Interviewer: What surface does this 72-residue minibinder cover on protoporphyrinogen IX dehydrogenase [quinone]?

The target sequence is MKALVLYSSRDGQTHAIASYIGNAIKEEGECDVMDLQDAGNIDLARYGKVMIGASIRYGHFSPLLDKFVKRHVNLLNAMPSAFFSVNLTARKPEKRTPQTNVYTSKFLLATPWKPTLCNVFAGALRYPRYGWFDRVMIQLIMRMTGGETDSSKEVEYTDWEQVKQFAVDFGKLPVKK

The starting binder is MSPKEELYELMGKQKPKIEKLVKEGKLSPETKEEIAKLLIKIHKIRGKGDSEKNIRKMMKLVKKLEKILNAQ

A model of the two together, with the target as the first chain:
Amino acid sequence: MKALVLYSSRDGQTHAIASYIGNAIKEEGECDVMDLQDAGNIDLARYGKVMIGASIRYGHFSPLLDKFVKRHVNLLNAMPSAFFSVNLTARKPEKRTPQTNVYTSKFLLATPWKPTLCNVFAGALRYPRYGWFDRVMIQLIMRMTGGETDSSKEVEYTDWEQVKQFAVDFGKLPVKK
Amino acid sequence: MSPKEELYELMGKQKPKIEKLVKEGKLSPETKEEIAKLLIKIHKIRGKGDSEKNIRKMMKLVKKLEKILNAQ
């Protein structure tokens, strides 16, 4: 049975991470990588393990994440599964675990889904892609919290070795049936 | 001037105030945390859309930010 990697991405970083993981899995088996937005009619029972990755924007995950989990919770809990979150607070190592990242810990406590594996990745700052108001807001937030403030820059905080290891760990999970 | 333009103009006035206070070392860690929480709240409302209700909520919070900054 093939693997499935679903992603919910706003600025492309979660998509890039999901694609990297999917490509790593494809070296040893079959894997589909799909935007969660496009997964409304998916037959999850055709997959042997599933990963869902989601980014934080404006302080929350997309509502599609909770809707998908609610619809499929019995299958998600009956097969090997993985979750990863992507957010800028995880640029700080002390906020880069499921237990220490406030967004991730809050989601895991609230959801009926019990993923087999979970991880937290730092995202990216993409100042040139923001409109003026969002640029100012993010810049000032970064100023108060010690992040990058040069609005001409894009900064990848993502630790790609962390992502690579998560792909290895997910690849080692047995497929259902 | 539209309410959205008024919000943007008021926020634009706060940016140089914040930059000056940071350069001069005048923001305590406690005040930085208060400002960050306020900015995050404004940003969260921004993500819900530009309805008149949301613009008024953001304007109220930007005025609160201005009051904090002017008191420094």
């Amino acid at each position: 049975m093939k693997a499935l990697v679903l992603y919910s991405s706003r600025d492309g970083q979660t998509h890039a991470i999901a694609s990297y993981i999917g490509n790593a899995i494809k070296e040893e088996g079959e894997c589909d990588v799909m935007d969660l937005q496009d997964a409304g009619n998916i037959d999850l029972a055709r997959y042997g393990k599933v990963m869902i990755g989601a980014s934080i924007r404006y302080g929350h995950f997309s509502p599609l994440l909770d809707k998908f989990v609610k619809r499929h919770v019995n299958l998600l809990n009956a097969m090997p599964s993985a979750f990863f979150s992507v957010n800028l607070t995880a640029r700080k190592p002390e906020k880069r675990t499921p237990q220490t990242n406030v967004y991730t810990s809050k989601f895991l406590l609230a959801t009926p889904w019990k993923p087999t594996l979970c991880n937290v990745f730092a995202g990216a700052l993409r100042y040139p892609r923001y409109g003026w108001f969002d640029r100012v807001m993010i810049q000032l937030i970064m100023r108060m919290t010690g992040g990058e403030t040069d609005s001409s820059k894009e900064v990848e905080y993502t630790d790609w070795e962390q992502v690579k290891q998560f792909a290895v760990d997910f690849g080692k999970l047995p497929v259902k049936k | 001037m539209s309410p959205k333009e008024e919000l943007y103009e008021l926020m634009g006035k706060q940016k140089p105030k914040i930059e000056k206070l940071v350069k001069e070392g005048k923001l305590s860690p406690e005040t930085k945390e208060e400002i960050a929480k306020l900015l995050i709240k404004i940003h969260k409302i921004r993500g819900k859309g530009d309805s008149e209700k949301n613009i008024r909520k953001m304007m109220k919070l930007v005025k609160k930010l201005e009051k904090i900054l002017n008191a420094q």

Designer: It covers a largely hydrophobic helical stretch, target residues W132 to T145, and a neighboring loop around Y58. Binder helix 1 runs along target W132, F133, V136, L140 and R143, while helix 2 lies over M144, I141, M137 and D134. The structures and all effects on binding come from computed predictions, not measurements.

Interviewer: Binder I18 and V22, on helix 1, touch target L140 and R143 respectively, and I40 on helix 2 touches I141. Does I18V/V22S/I40M reduce affinity?

Designer: No, it is predicted to raise it. This design becomes the incumbent, the best so far, on which further substitutions are made. Each new side chain keeps its partner. Elsewhere, binder R46 gains target M137 as M11 and L39 lose it, and binder A36 loses M144. These shifts don't explain the gain or single out a substitution.

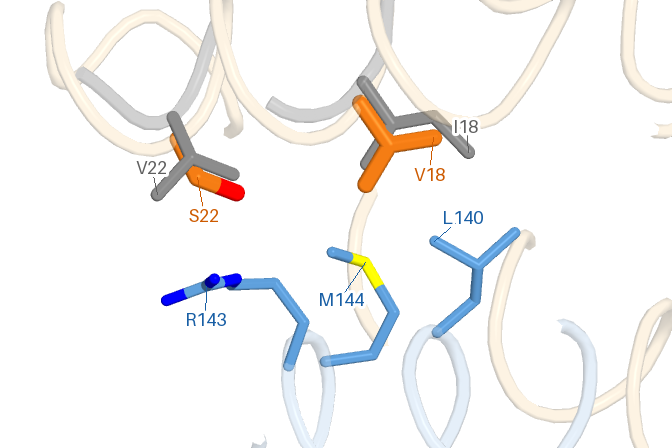
I18V and V22S by target L140, R143 and M144, with old side chains gray, new ones orange and target residues blue. Each close-up shows one of several predicted models, with close polar atoms joined by dashes; the text counts only contacts that most of the models share.

Interviewer: On helix 2, L39 rests against target L140 and I141, and G47 grazes Y58. Would L39I/G47E be expected to raise or lower binding relative to the incumbent?

Designer: Lower it, most likely. I39 keeps both partners and adds target M137, but E47 finds no steady contact. Helix 1 gains contacts with target M137 and R143, while binder K15, M40 and R46 lose V136, I141 and Y58 respectively. Either substitution may shift how the helices sit.

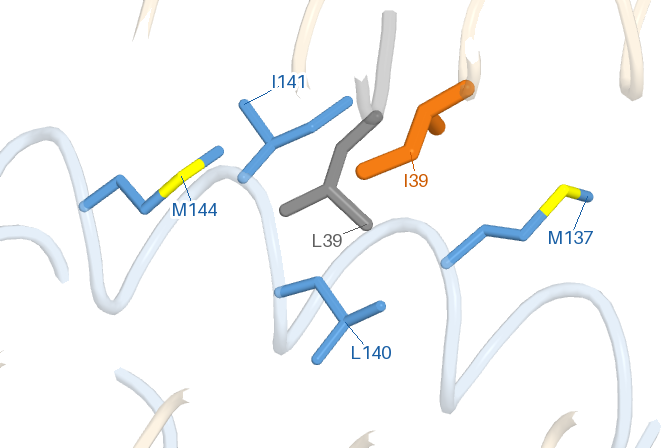
L39I among target M137, L140, I141 and M144.

Interviewer: K15 on helix 1 leans on target V136. I'm worried K15F might wreck binding. Should I be?

Designer: Yes, binding is predicted to worsen sharply. The binder can no longer be placed reliably, so there are no new contacts to read. A rigid, nonpolar ring may be a poor replacement for lysine's flexible chain and water-friendly tip.

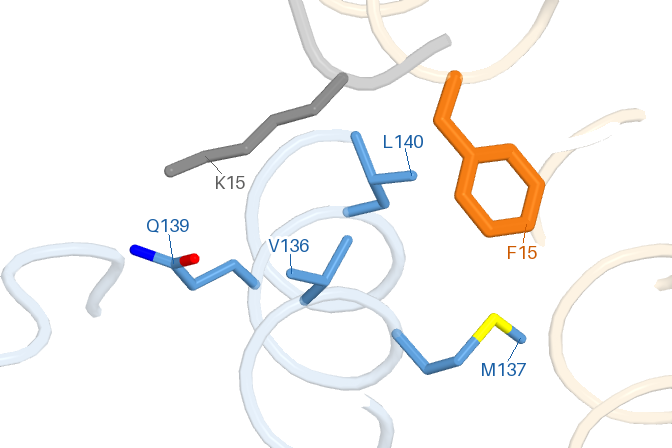
K15F beside target V136, M137, Q139 and L140.

Interviewer: Binder M11 touches target F133 and V136, and V18 touches L140. On helix 2, R46 contacts target Y58, F133 and M137 and forms a salt bridge with D134. Does binding get worse or better with M11I/V18T/R46V?

Designer: Far worse, the prediction says, with no dependable bound arrangement. Valine cannot make the salt bridge, and all three replacements branch near the backbone, which helices tend to disfavor. The blame cannot be divided among them.

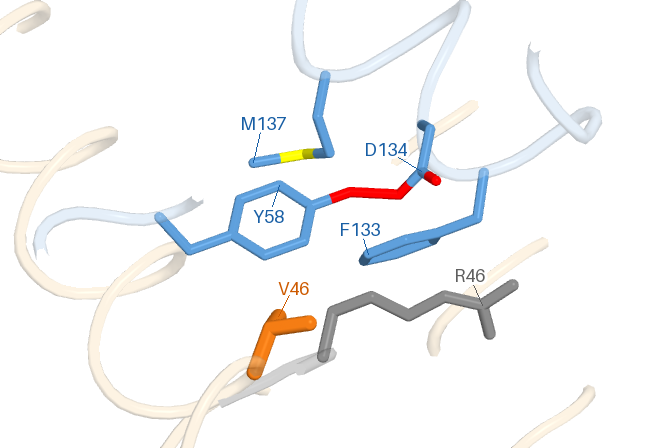
R46V beside target Y58, F133, D134 and M137.

Interviewer: H43 on helix 2 sits against target Y58 and M137. Is H43K likely to hurt the interaction?

Designer: Yes, it is predicted to hurt. K43 touches the same residues, so the contacts alone give no explanation. Perhaps this mostly hydrophobic spot prefers a ring to a charged chain.

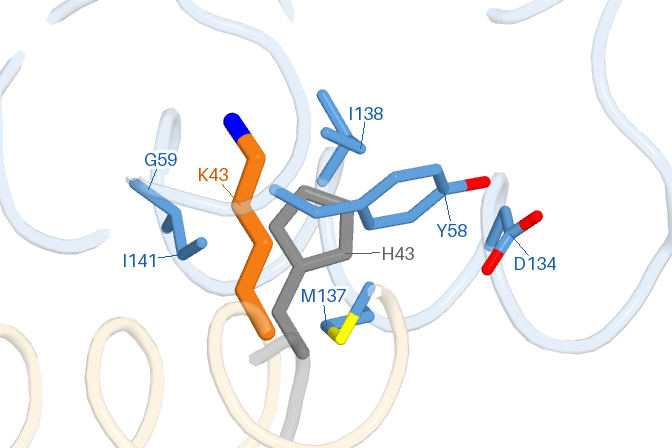
H43K with target Y58, D134, M137, I138 and I141.

Interviewer: Binder K15 touches target V136, and R46 holds D134, Y58, F133 and M137. Does K15F/R46Y bind more tightly than the incumbent?

Designer: No, it is expected to bind far less tightly, and its position on the target is uncertain. Tyrosine cannot supply arginine's charge, but K15F does similar damage alone, so the cost of R46Y is unknown.

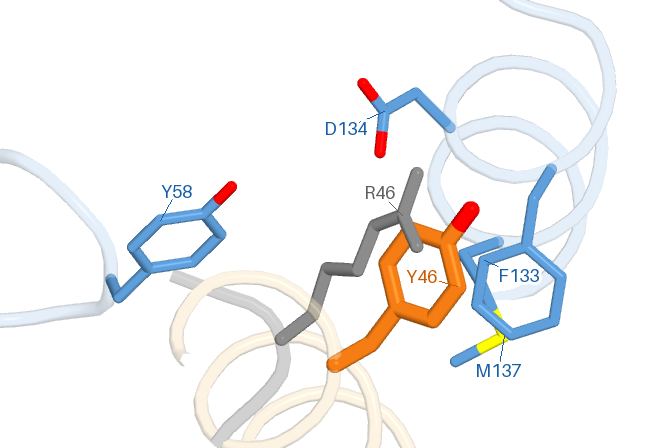
R46Y beside target Y58, F133, D134 and M137.

Interviewer: L39Y/R46K replaces the leucine on target L140 and I141 and the arginine paired with D134. Does it reduce affinity?

Designer: Yes, predicted affinity falls steeply, and no trustworthy complex emerges. Tyrosine may be too bulky and polar for the middle of the interface. Lysine keeps the charge but lacks arginine's flat, hydrogen-bonding head, so either could be responsible.

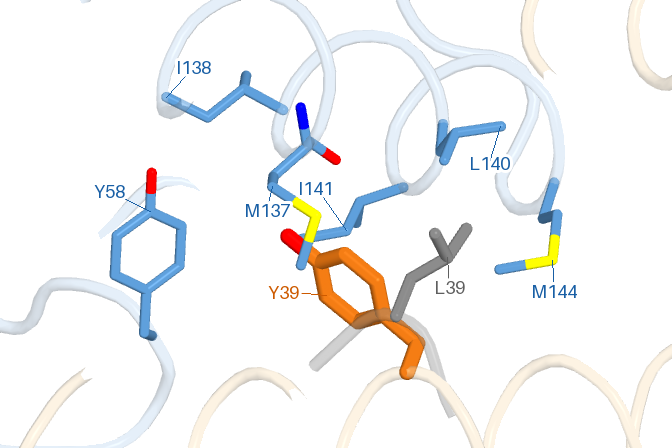
L39Y among target M137, L140, I141 and their neighbors.

Interviewer: Back at binder K15, which lies on target V136, would K15I be expected to raise or lower binding?

Designer: Lower it greatly, most likely, leaving no clear placement. Isoleucine fares as badly as phenylalanine, which suggests that losing the long, polar-tipped side chain matters more than introducing a ring.

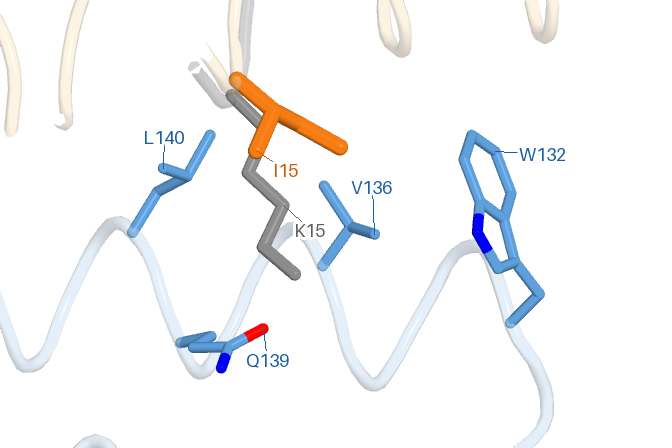
K15I beside target W132, V136, Q139 and L140.

Interviewer: R46N shortens the binder side chain that bridges to target D134 and touches Y58, F133 and M137. Should I worry about binding?

Designer: Yes, it is predicted to worsen. N46 keeps target F133 and M137 and hydrogen-bonds to D134, and binder H43 gains I138, but the contact from position 46 to Y58 goes. A short, neutral amide probably replaces only part of what arginine's charge and reach provide.

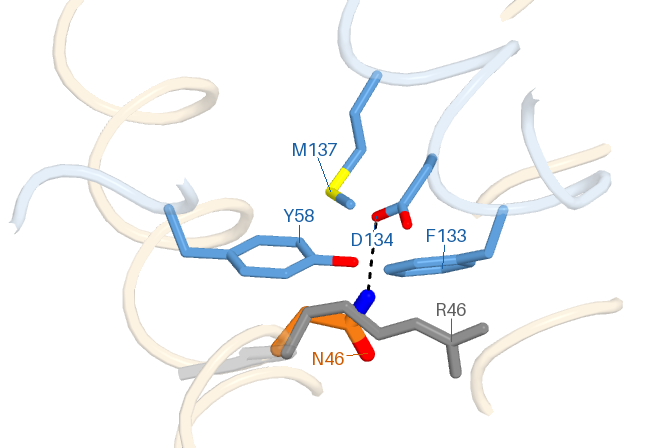
R46N beside target Y58, F133, D134 and M137.

Interviewer: K44 on helix 2 only brushes the target loop at Y58 and H60. Is binding worse or better with K44S?

Designer: Better, according to the prediction, and K44S joins the incumbent. S44 merely skims target Y58, so no new contact accounts for the gain. Removing a long, charged side chain may let the helix settle more easily beside the loop.

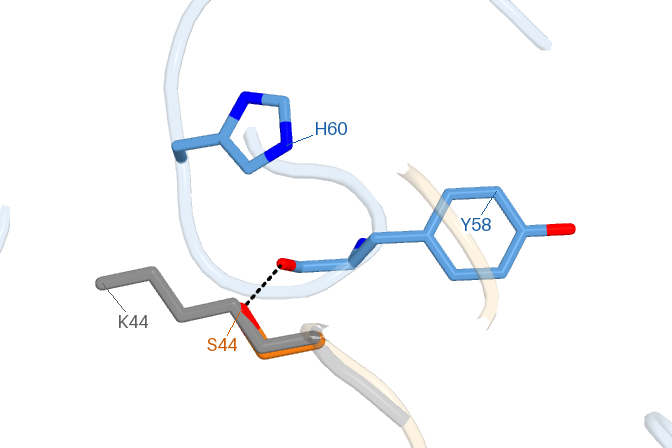
K44S near target Y58 and H60.

Interviewer: In this incumbent, binder K15 just grazes target Q139 and L140, and S22 touches R143. Does K15Y/S22V bind more tightly?

Designer: No, less tightly, as modelled. Y15 lies against target Q139 and L140, and the restored V22 keeps R143, so the contacts don't explain the drop. Losing lysine is a plausible cause, although the valine could contribute.

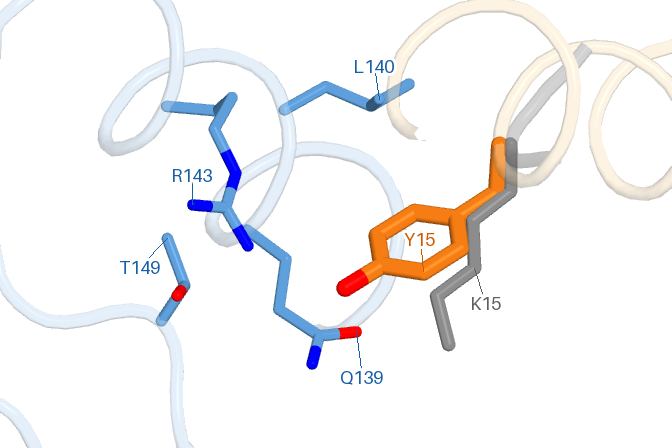
K15Y with target Q139, L140, R143 and T149.

Interviewer: On helix 2, A36 hardly reaches target M144 and T145, while H43 touches Y58 and M137. Is A36L/H43F likely to hurt the interaction?

Designer: No, it is predicted to help greatly, and both substitutions enter the incumbent. L36 nestles against target I141, M144 and T145. F43 keeps histidine's partners and adds target D134, I138 and I141. Binder K15 also hydrogen-bonds to target Q139 and rests on L140. Fuller hydrophobic packing on both sides of I141 probably explains the gain, though neither substitution is tested alone.

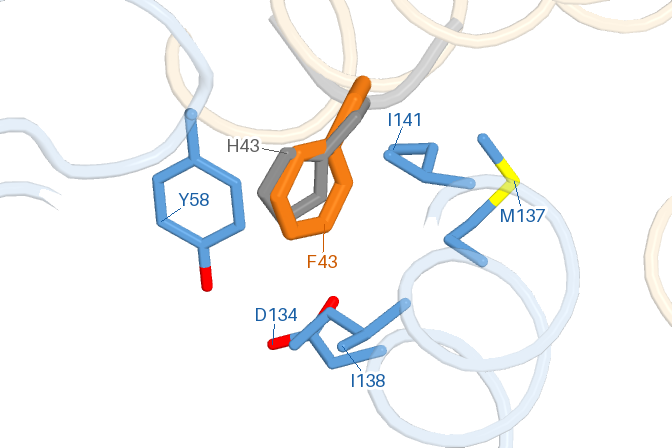
H43F among target Y58, D134, M137, I138 and I141.

Interviewer: Binder G47 makes only glancing contact with target Y58. Does G47I reduce affinity?

Designer: Yes, computed affinity drops a long way. I47 brushes target R10 and R57, while binder M40 loses I141 and binder R46 loses Y58. A branched side chain where glycine has none may push helix 2 out of position.

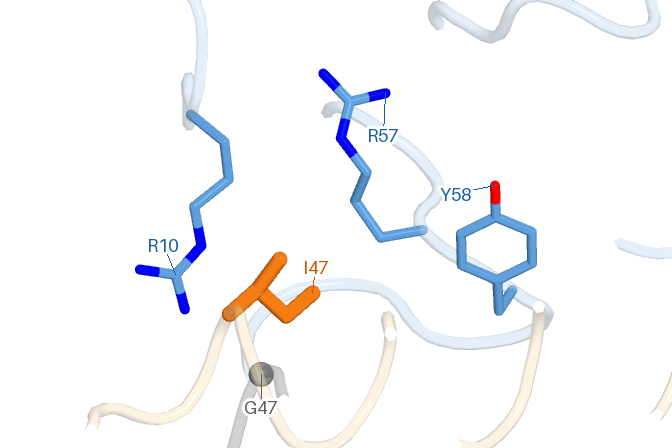
G47I near target R10, R57 and Y58.

Interviewer: Binder S22 touches target R143, L39 covers M137, L140 and I141, and F43 meets Y58, D134, M137, I138 and I141. Would S22W/L39M/F43I be expected to raise or lower binding?

Designer: Lower it, most likely. W22 and M39 keep the same partners, but I43 loses target D134 and I138. Binder S44 gains a backbone hydrogen bond to target H60 and R46 gains M137, yet binder M11, L27 and I42 lose M137, M144 and F133 respectively. Isoleucine may underfill the ring's space, though the other substitutions could share the blame.

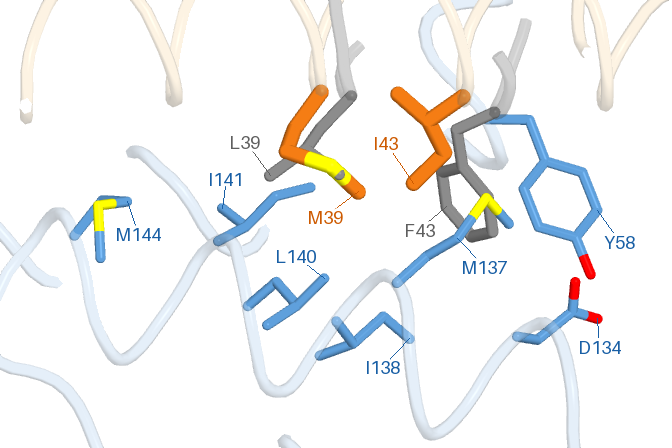
F43I and L39M with target Y58, D134, M137, I138, L140 and I141.

Interviewer: Y8 on helix 1 lies against target W132 and F133. Should I worry that Y8R might wreck binding?

Designer: No, predicted binding stays about the same, and the incumbent keeps Y8. R8 loses target F133 but retains W132. Arginine can lie along a tryptophan ring, which may compensate, and other binder residues still cover F133.

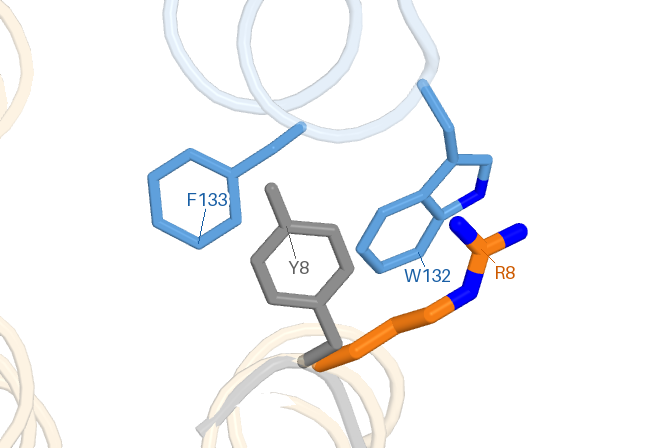
Y8R beside target W132 and F133.

Interviewer: Binder L7, M11 and I42 all touch target F133. M11 also reaches V136 and shares M137 with I42. Does binding get worse or better with L7F/M11R/I42N?

Designer: Much worse in the prediction, with no credible docking to inspect. Putting a charge and an amide into this hydrophobic cluster probably disrupts it, and the larger F7 may add crowding.

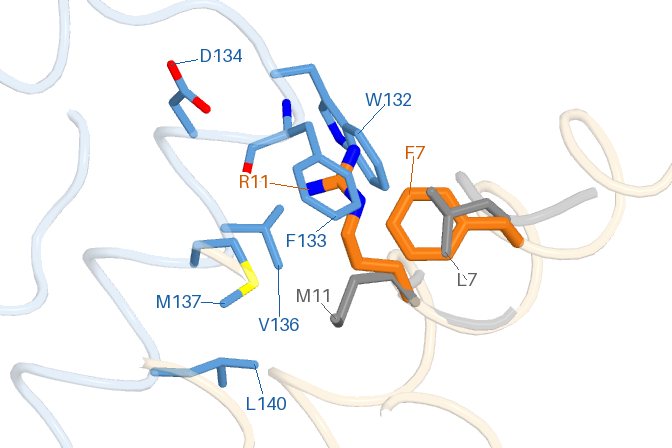
M11R and L7F, laid onto the earlier design's pose, near target W132, F133, V136 and M137.

Interviewer: Binder G12 skims target W132, K15 touches V136 and L140 and hydrogen-bonds to Q139, and F43 sits between Y58 and the target helix. Does G12L/K15V/F43W bind more tightly than the incumbent?

Designer: No, far less tightly, as modelled. L12 settles on target W132, W43 keeps the ring's partners while hydrogen-bonding to D134, and binder V18 gains R143. However, V15 loses the Q139 bond and scarcely reaches V136 and L140. That loss may outweigh the additions, or tryptophan may be too large.

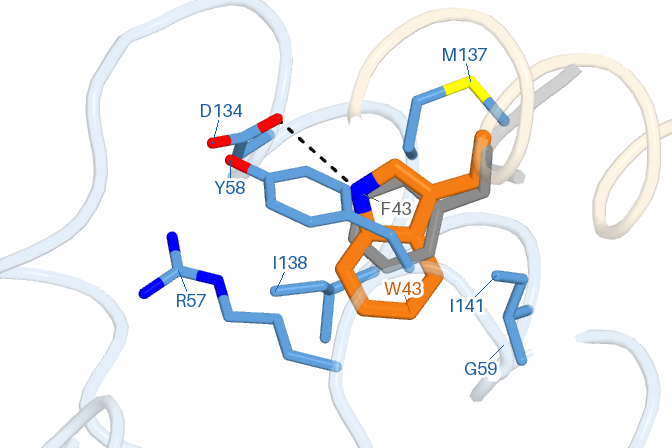
F43W among target Y58, D134, M137, I138 and I141.

Interviewer: Binder K15 bonds to target Q139, R46 pairs with D134 while touching Y58 and F133, and G47 grazes Y58. Is K15M/R46A/G47L likely to hurt the interaction?

Designer: Yes, severe harm is predicted, and the binder has no convincing position. Methionine and alanine cannot reproduce those polar links, and leucine adds bulk by the target loop. Any of these could contribute.

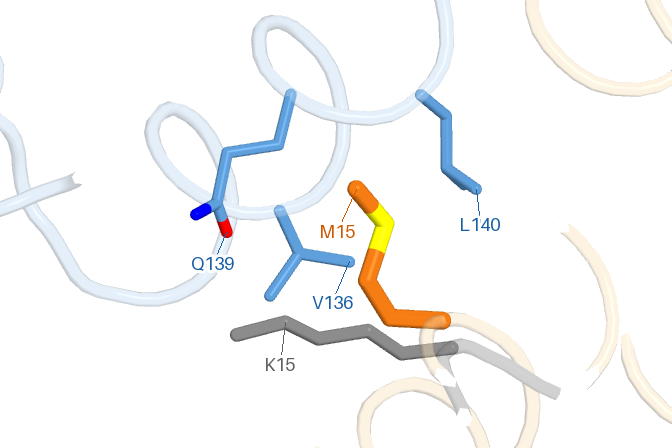
K15M beside target V136, Q139 and L140.

Interviewer: Which design comes out best overall?

Designer: The one carrying I18V/V22S/A36L/I40M/H43F/K44S. It is predicted to bind far better than the start, with a confidently modelled interface.

Its sequence is MSPKEELYELMGKQKPKVEKLSKEGKLSPETKEEILKLLMKIFSIRGKGDSEKNIRKMMKLVKKLEKILNAQ

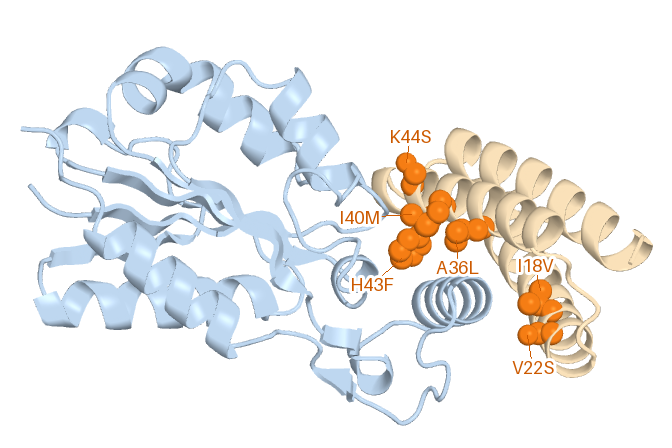
The whole final complex, with the target pale blue, the binder pale orange and side chains that differ from the start as orange spheres.

Interviewer: What does this target want from a binder?

Designer: The predictions favor closely fitted hydrophobic side chains along its helix. Binder L7, M11 and I42 surround target F133, L39 covers M137, L140 and I141, and binder L27, K32 and I35 line M144. The largest gain comes from leucine at 36 together with phenylalanine at 43. They also favor two long, positively charged binder residues: K15, which reaches target Q139, and R46, which pairs with D134. Beside the target loop they prefer small residues, serine at 44 and glycine at 47, while position 8 accepts tyrosine or arginine.

They argue against hydrophobic replacements at 15, lysine at 43, shortening R46 and bulk at 47. Polar residues around target F133 and tyrosine at binder 39 also look unfavorable, though that evidence comes only from combined substitutions.